Student: The target is a Crp/Fnr family transcriptional regulator from Comamonadaceae.

Target sequence: MHTVSAPYGDPRDNHFLASLPESVWARWRHQLEPVDLSADQQLHACATSLAYLHFPTTAMVSLLYLTKDGASTEICAVGSDGVVGIDSLMGANTAQTLAVVQRAGQGYRLPSQAVRQELTQAGPALPVMLRYAHSLVAKVAQTAVCNHFHSVEQRVCRRLLISLDQAPQNEVALTHQQFSNLLGVRRESVTAVAHKLQGRGVIRYHRGHITVLDRQGLEQGACECYAMARQQYERTLPMPLAA

Starting minibinder sequence: RKRSFSEILAEAIKDGNDESLLDILLDLFEEVVEAFSSRHSSEIAEEIEEFLSSPEFRALLEALEKR

Here is the predicted structure of the unmutated complex.
Amino acid sequence: MHTVSAPYGDPRDNHFLASLPESVWARWRHQLEPVDLSADQQLHACATSLAYLHFPTTAMVSLLYLTKDGASTEICAVGSDGVVGIDSLMGANTAQTLAVVQRAGQGYRLPSQAVRQELTQAGPALPVMLRYAHSLVAKVAQTAVCNHFHSVEQRVCRRLLISLDQAPQNEVALTHQQFSNLLGVRRESVTAVAHKLQGRGVIRYHRGHITVLDRQGLEQGACECYAMARQQYERTLPMPLAA
Amino acid sequence: RKRSFSEILAEAIKDGNDESLLDILLDLFEEVVEAFSSRHSSEIAEEIEEFLSSPEFRALLEALEKR
């Protein structure tokens, strides 16, 4: 008896893949490979050539910036709303960035050569890639602004909302230490915020899990950065119309 | 860094060439990522905040949507 793995979902649950022109989709769909993405798995490391691009469907990947002191800070999260590694393929310097699976789940991978061919030939995927690049710049920029101008509470609320938007569940598997590493703040600051939000009935936390009880409470606690980034994203990668 | 975000964006809007727009978007990405390498001085963060709300950044998205 074969071990039955969970069925992989539709690759076009990933919004980038769903936005592709049909001619590109016809070529790429036969090269996509379903993958299970494990927590802490590195999908690309600093300054390495990429063999694959990854398109999460239920997994979430953190793009991290490594500081000179050996610390890391998340510059954006990539789930079903994006592509891991496309910045590197388009030519961005990634010497101090890496992509690490933050939430285990499923996705698809594509040999990077398929994307390089689109770039080299200015193929019909290029407009989608340009719109995605714009949305990626916006997401990373919003994180930088949020990190500088906004309170730890605002940043915690924003990051929890991002996690909820990329999965159909109200639970986020992050310890306070992991959360502090993503935000680049002291663990005590995250713990204080979590305690406050729990006392207000917005979340409940226990042993590496945060359950969101009141999404509107998170939205009220977040800075405008969350709403702005979500609005810009929706314009950049149009959602599929209901069939 | 010698060019402001506004100067980079103005060039992108005038060009209209997909290859040139890609290069410009990559330049913007790299400039924004560099904000994480410093202590996020108020000057750098303010420049990024202005860029995000700029008419040029919005106009670039509108131009990309027409493709």

Tutor: Every structure and binding outcome here is a computer prediction, not a measurement.

Student: What happens with Val32Ile and Ser41Pro in the binder?

Tutor: Predicted binding is much weaker, so the starting design remains our reference. Binder Val32 rests against target Val140 and Ala141, but the mutant has no reliable placement. Isoleucine may crowd that spot, or proline may distort the binder's loop.

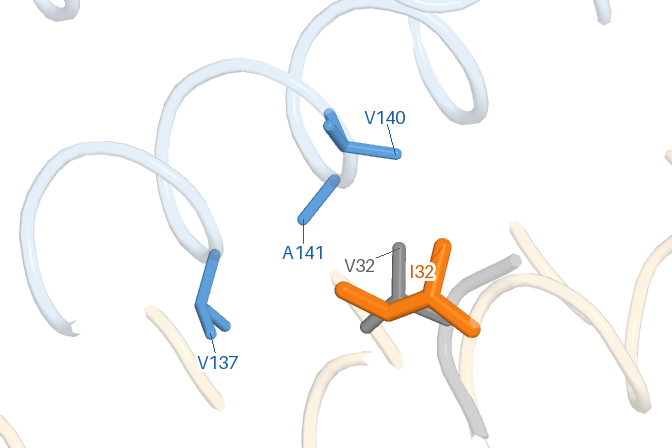
Val32Ile overlaid on the reference pose, with the old side chain gray, the new one orange, and target Val137, Val140 and Ala141 blue. Dashes in these pictures mark polar contacts in a single prediction; the text goes by what most predictions agree on, which may be fewer bonds.

Student: And Leu26Tyr, Glu30Arg and Glu46Asp?

Tutor: The modelled interface improves, and this mutant becomes the reference. Leu26 touched target Met90 and Gly91, whereas tyrosine spans Asp87, Met90, Ala92, Ala133 and Leu136, plausibly filling that mostly nonpolar patch better. Binder position 30 shifts its hydrogen bond from the backbone of target Asn93 to that of Gly91, and the shorter Asp46 only grazes target Phe149. No single substitution can claim the gain.

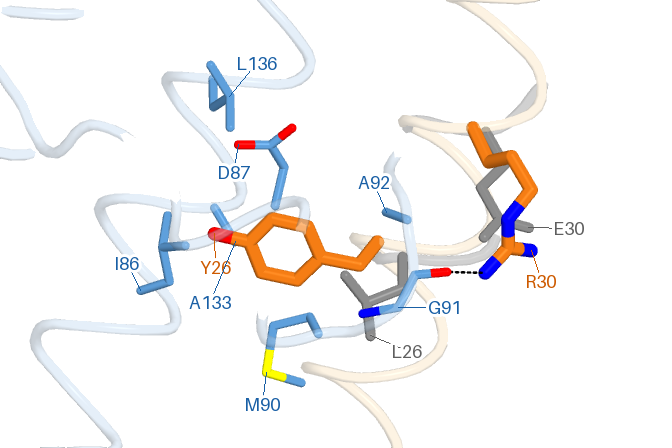
Leu26Tyr and Glu30Arg beside target Asp87, Met90, Gly91, Ala92 and Leu136.

Student: How about Phe36Tyr with Leu64Met?

Tutor: The pair is predicted to diminish binding sharply, leaving no dependable pose. Binder Phe36 nestles among target Tyr65, Thr73, Ile75, Val140, Thr143 and Ala144, where an added hydroxyl may not fit. Replacing Leu64 could also disturb packing against target Leu130, Arg131 and His134.

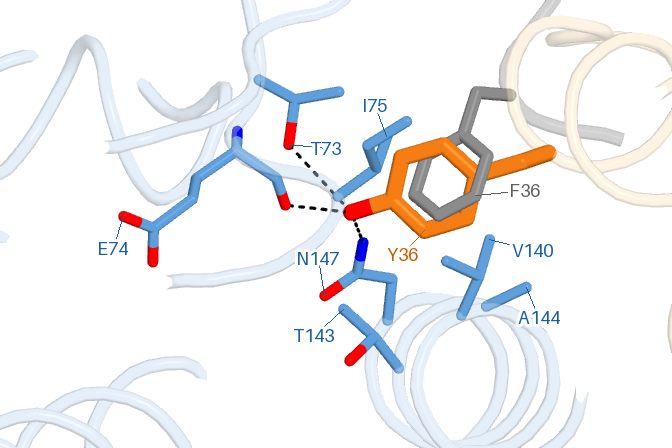
Phe36Tyr near target Thr73, Ile75, Val140 and Thr143.

Student: What do Val32Ala and Leu52Gly do?

Tutor: The modelled interface deteriorates badly, and the binder shifts. Ala32 still meets target Val140 and Ala141, but Gly52 loses leucine's contacts with target Ala138, Ala141 and Gln142, merely brushing His134. Glycine offers no side chain for packing and may also loosen the binder's third helix.

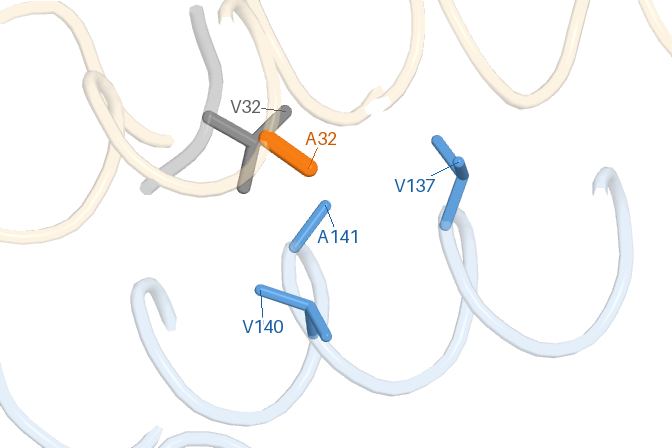
Val32Ala facing target Val137, Val140 and Ala141.

Student: What about Arg30Lys, Phe36Lys and Ser41Leu?

Tutor: They are predicted to be strongly deleterious, and the binder cannot be placed with confidence. Lys36 would bring a charge into the largely nonpolar target pocket around Ile75 and Val140, which is probably costly. Arg30's hydrogen bond to target Gly91 is also at stake.

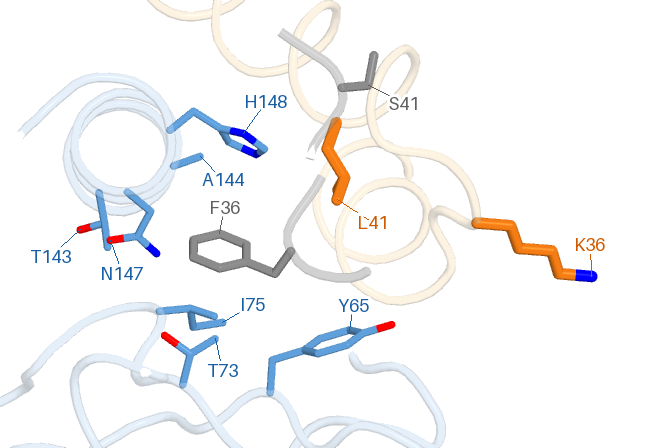
Phe36Lys and Ser41Leu overlaid on the reference pose near target Tyr65, Ile75 and His148.

Student: How do Tyr26Phe, Glu62Lys and Glu65Asp fare?

Tutor: Together they are predicted to be roughly neutral, so the reference stays. Phe26 keeps tyrosine's contacts and adds target Ile86, suggesting that the ring matters more than the hydroxyl. Binder position 65 switches its salt bridge from target Arg235 to Arg131, while Lys62 makes no lasting contact.

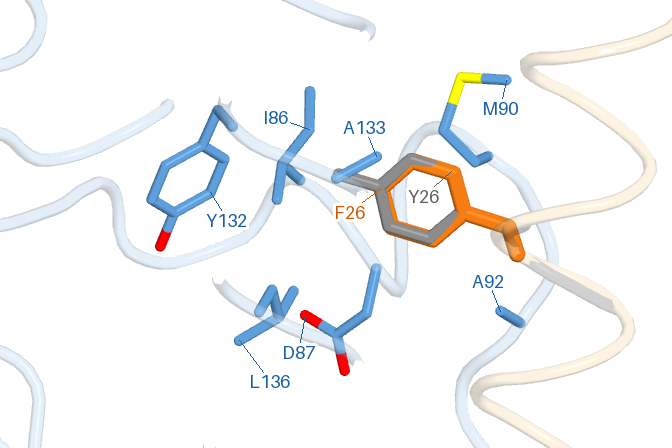
Tyr26Phe among target Ile86, Asp87, Met90, Ala133 and Leu136.

Student: And Glu49Gln, Leu52Gln and Glu65Met?

Tutor: Predicted binding is far weaker, with no trustworthy pose. In the reference, Glu49 lies against target Val145, Leu52 covers target Ala138 and Ala141, and Glu65 pairs with target Arg235. A polar amide may suit those alanines poorly, and methionine cannot form the salt bridge.

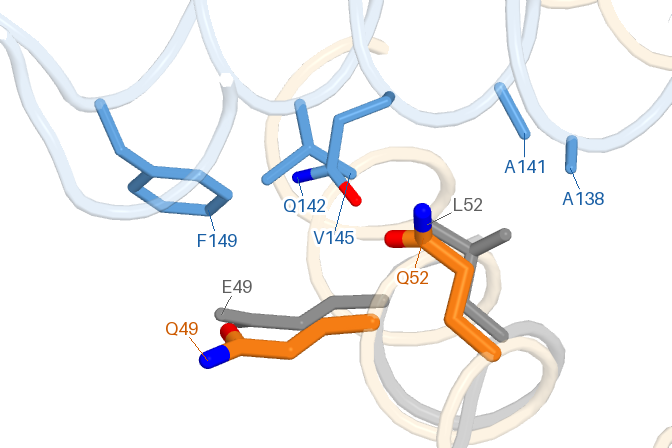
Leu52Gln and Glu49Gln overlaid on the reference pose by target Ala138, Ala141 and Val145.

Student: What comes of Asp18Leu with Phe36Val?

Tutor: They are predicted to diminish binding greatly, and no clear arrangement emerges. Valine is probably too short to reach both the target strand bearing Ile75 and the helix bearing Val140, as phenylalanine does. Replacing Asp18, beside target Leu126 and Leu130, may contribute.

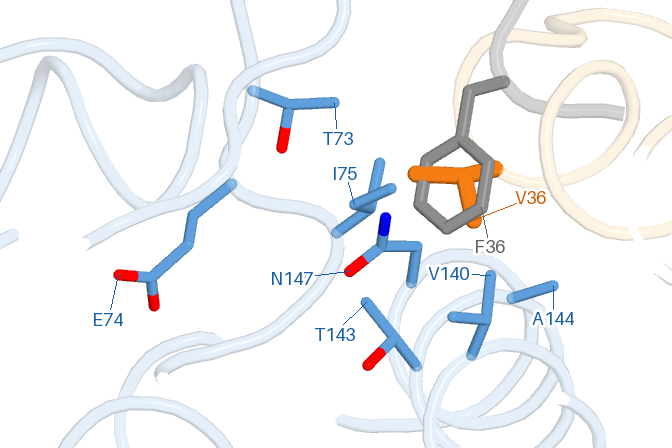
Phe36Val near target Thr73, Ile75, Val140 and Ala144.

Student: Suppose Phe36Val comes with Leu21Trp instead?

Tutor: Predicted binding is again much weaker, and the placement is uncertain. Tryptophan might be too bulky where Leu21 meets target Leu130, although the shared Phe36Val is the simpler explanation for both mutants.

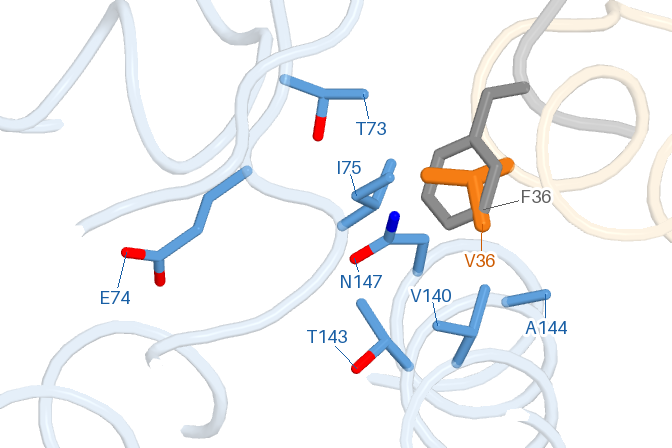
Phe36Val with target Ile75, Val140, Thr143 and Asn147.

Student: What of Asp18Glu, Phe29Gln and Phe36Tyr?

Tutor: This mutant is predicted to be highly deleterious and finds no convincing pose. Besides altering Phe36, it removes the binder's Phe29 ring from target Asp87, Ala92, Leu136 and Val140. Glutamine would probably cover those nonpolar side chains less well.

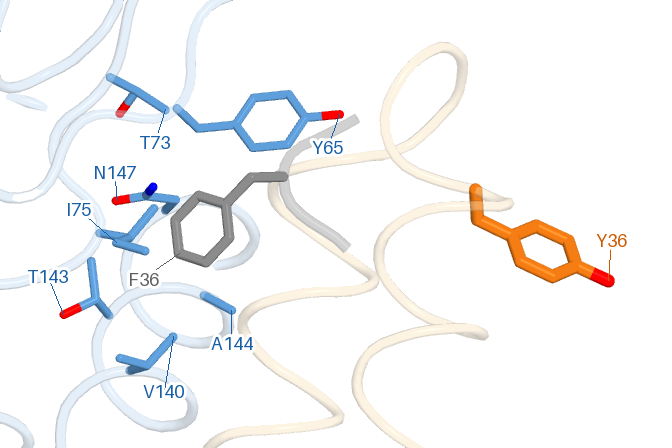
Phe36Tyr overlaid on the reference pose among target Tyr65, Ile75 and Val140.

Student: And Phe36Ile with Glu49Asp?

Tutor: The modelled interface deteriorates severely, with no reliable contacts to inspect. Isoleucine is hydrophobic, but its branched shape may not replace a flat ring. The shorter Asp49 might also lose its reach to target Val145.

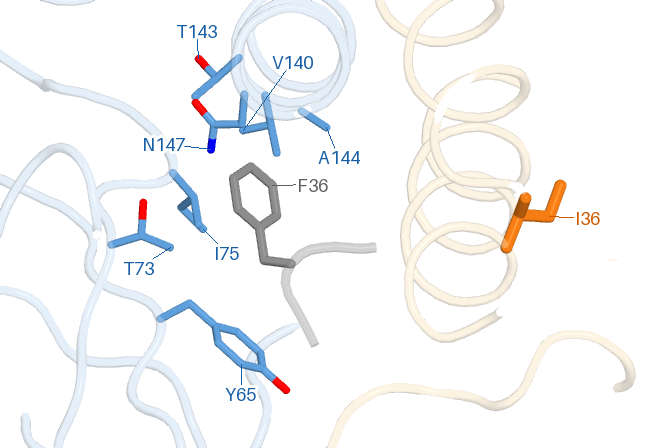
Phe36Ile overlaid on the reference pose among target Tyr65, Ile75 and Thr143.

Student: How about Leu21Ala, Val32Ala and Leu61Ile?

Tutor: Predicted binding is far weaker, and the binder's position is unresolved. The alanines trim side chains that touch target Leu130, Val140 and Ala141, probably sacrificing nonpolar packing. Ile61 also changes the shape presented to target His134, Arg235 and Thr236.

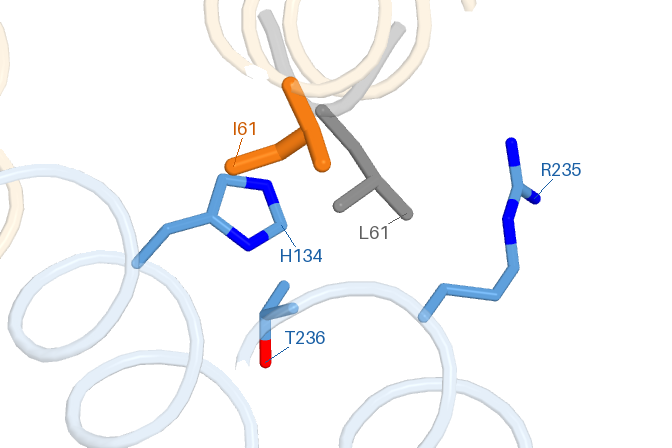
Leu61Ile overlaid on the reference pose beside target His134, Arg235 and Thr236.

Student: What happens with Leu22His, Tyr26Lys and Ala35Met?

Tutor: They are predicted to diminish binding steeply, without a credible pose. Binder Leu22 sits against target Met90, Met129 and Leu130, and Tyr26 also covers Met90. Polar or charged replacements probably suit this greasy surface poorly. Ala35 only skims target Ala144 and His148, so methionine's role is unclear.

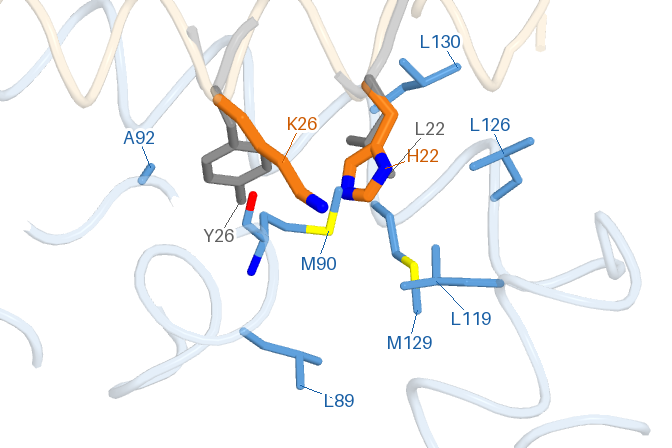
Tyr26Lys and Leu22His overlaid on the reference pose near target Met90, Met129 and Leu130.

Student: And Ile44Leu with Leu61Gln?

Tutor: The pair is predicted to boost binding, and both carry forward into the new reference. Gln61 keeps leucine's contacts with target His134 and Arg235, gives up Thr236, and hydrogen bonds to Gln232. An amide seems suited to that polar patch. Elsewhere, binder Glu19 gains a hydrogen bond to the backbone of target Ala122, and binder Leu52 reaches target Met228. Position 44 makes no persistent contact before or after, but could help indirectly.

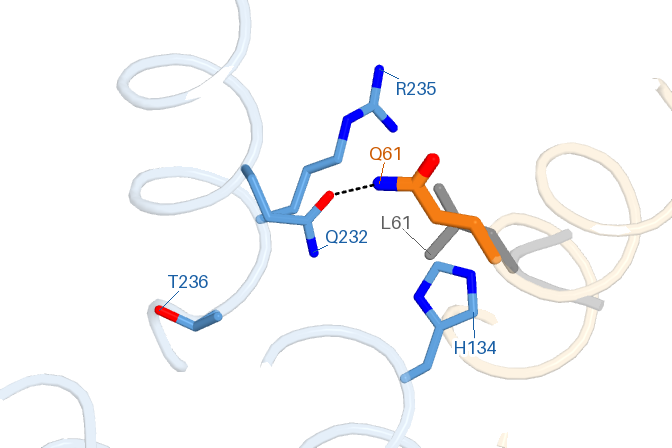
Leu61Gln beside target His134, Gln232, Arg235 and Thr236.

Student: What do Ser4Glu, Leu22Phe and Ala63Tyr do?

Tutor: Predicted binding is weaker, so the reference holds. Phe22 trades target Leu126 for Leu119. Meanwhile, binder Glu19 loses its hydrogen bond, and binder Tyr26 loses target Asp87 and Ala133 while gaining Gly91. The larger ring may displace its neighbours. Binder positions 4 and 63 have no stable target contact either way.

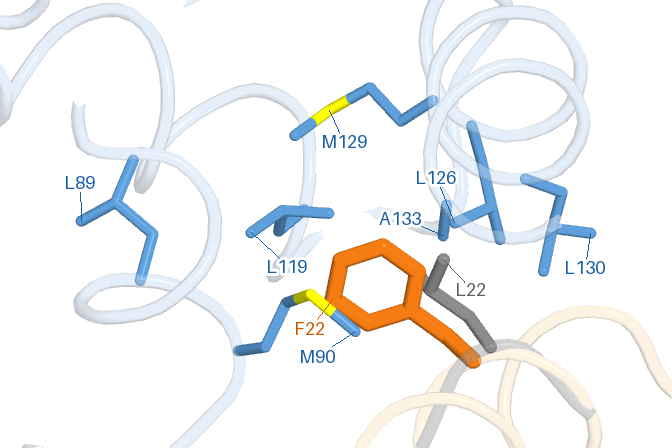
Leu22Phe among target Met90, Leu119, Leu126, Met129 and Leu130.

Student: What about Tyr26Met with Ser41Pro?

Tutor: The modelled interface deteriorates greatly, and the local contacts do not explain why. Met26 touches the same target residues as tyrosine, and position 41 stays out of regular contact. Elsewhere, binder Glu19 loses target Ala122 and binder Leu22 loses target Met129, though binder Leu25 gains packing. Methionine's flexibility or proline's effect on the loop could be responsible.

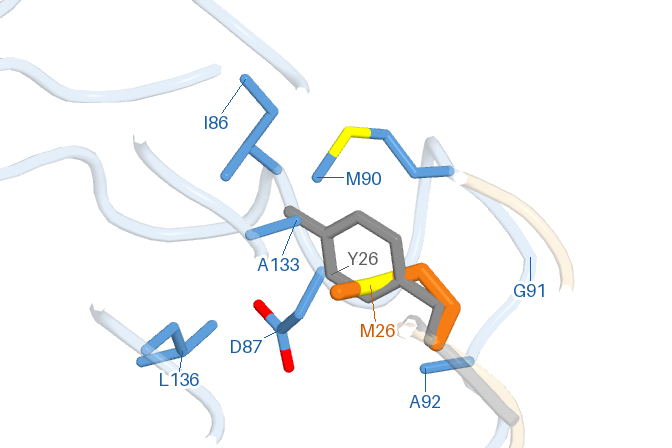
Tyr26Met beside target Asp87, Met90, Ala92 and Ala133.

Student: Which design comes out best overall?

Tutor: The one carrying Leu26Tyr, Glu30Arg, Ile44Leu, Glu46Asp and Leu61Gln. Its interface is confidently modelled, and its predicted binding is far stronger than the starting design's.

Final sequence: RKRSFSEILAEAIKDGNDESLLDILYDLFREVVEAFSSRHSSELADEIEEFLSSPEFRALQEALEKR

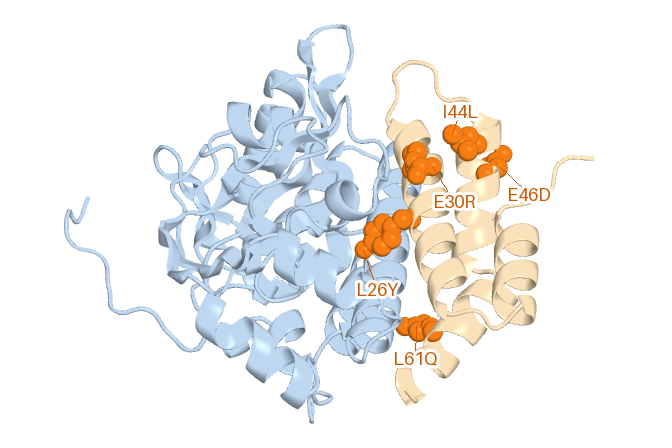
The whole final complex, with the target pale blue, the binder pale orange, and side chains that differ from the start as orange spheres.

Student: So what does this target want from a binder?

Tutor: The predictions favor nonpolar packing along the target helix from Leu126 to Phe149 and on the neighbouring Met90 patch. On the binder, that means phenylalanine at 36, a tyrosine or phenylalanine ring at 26, and retaining Leu22, Phe29, Val32 and Leu52. Around that core they favor polar partners: Arg30 for the backbone of target Gly91, Gln61 for target Gln232, and an acid at 65 for a target arginine.

They argue against putting polar or charged groups into the core, shrinking its side chains, enlarging Leu22, or placing proline at 41. Above all, every mutant replacing Phe36 has much weaker predicted binding, even with tyrosine. Because the substitutions always come in groups, each preference for a single position remains an inference.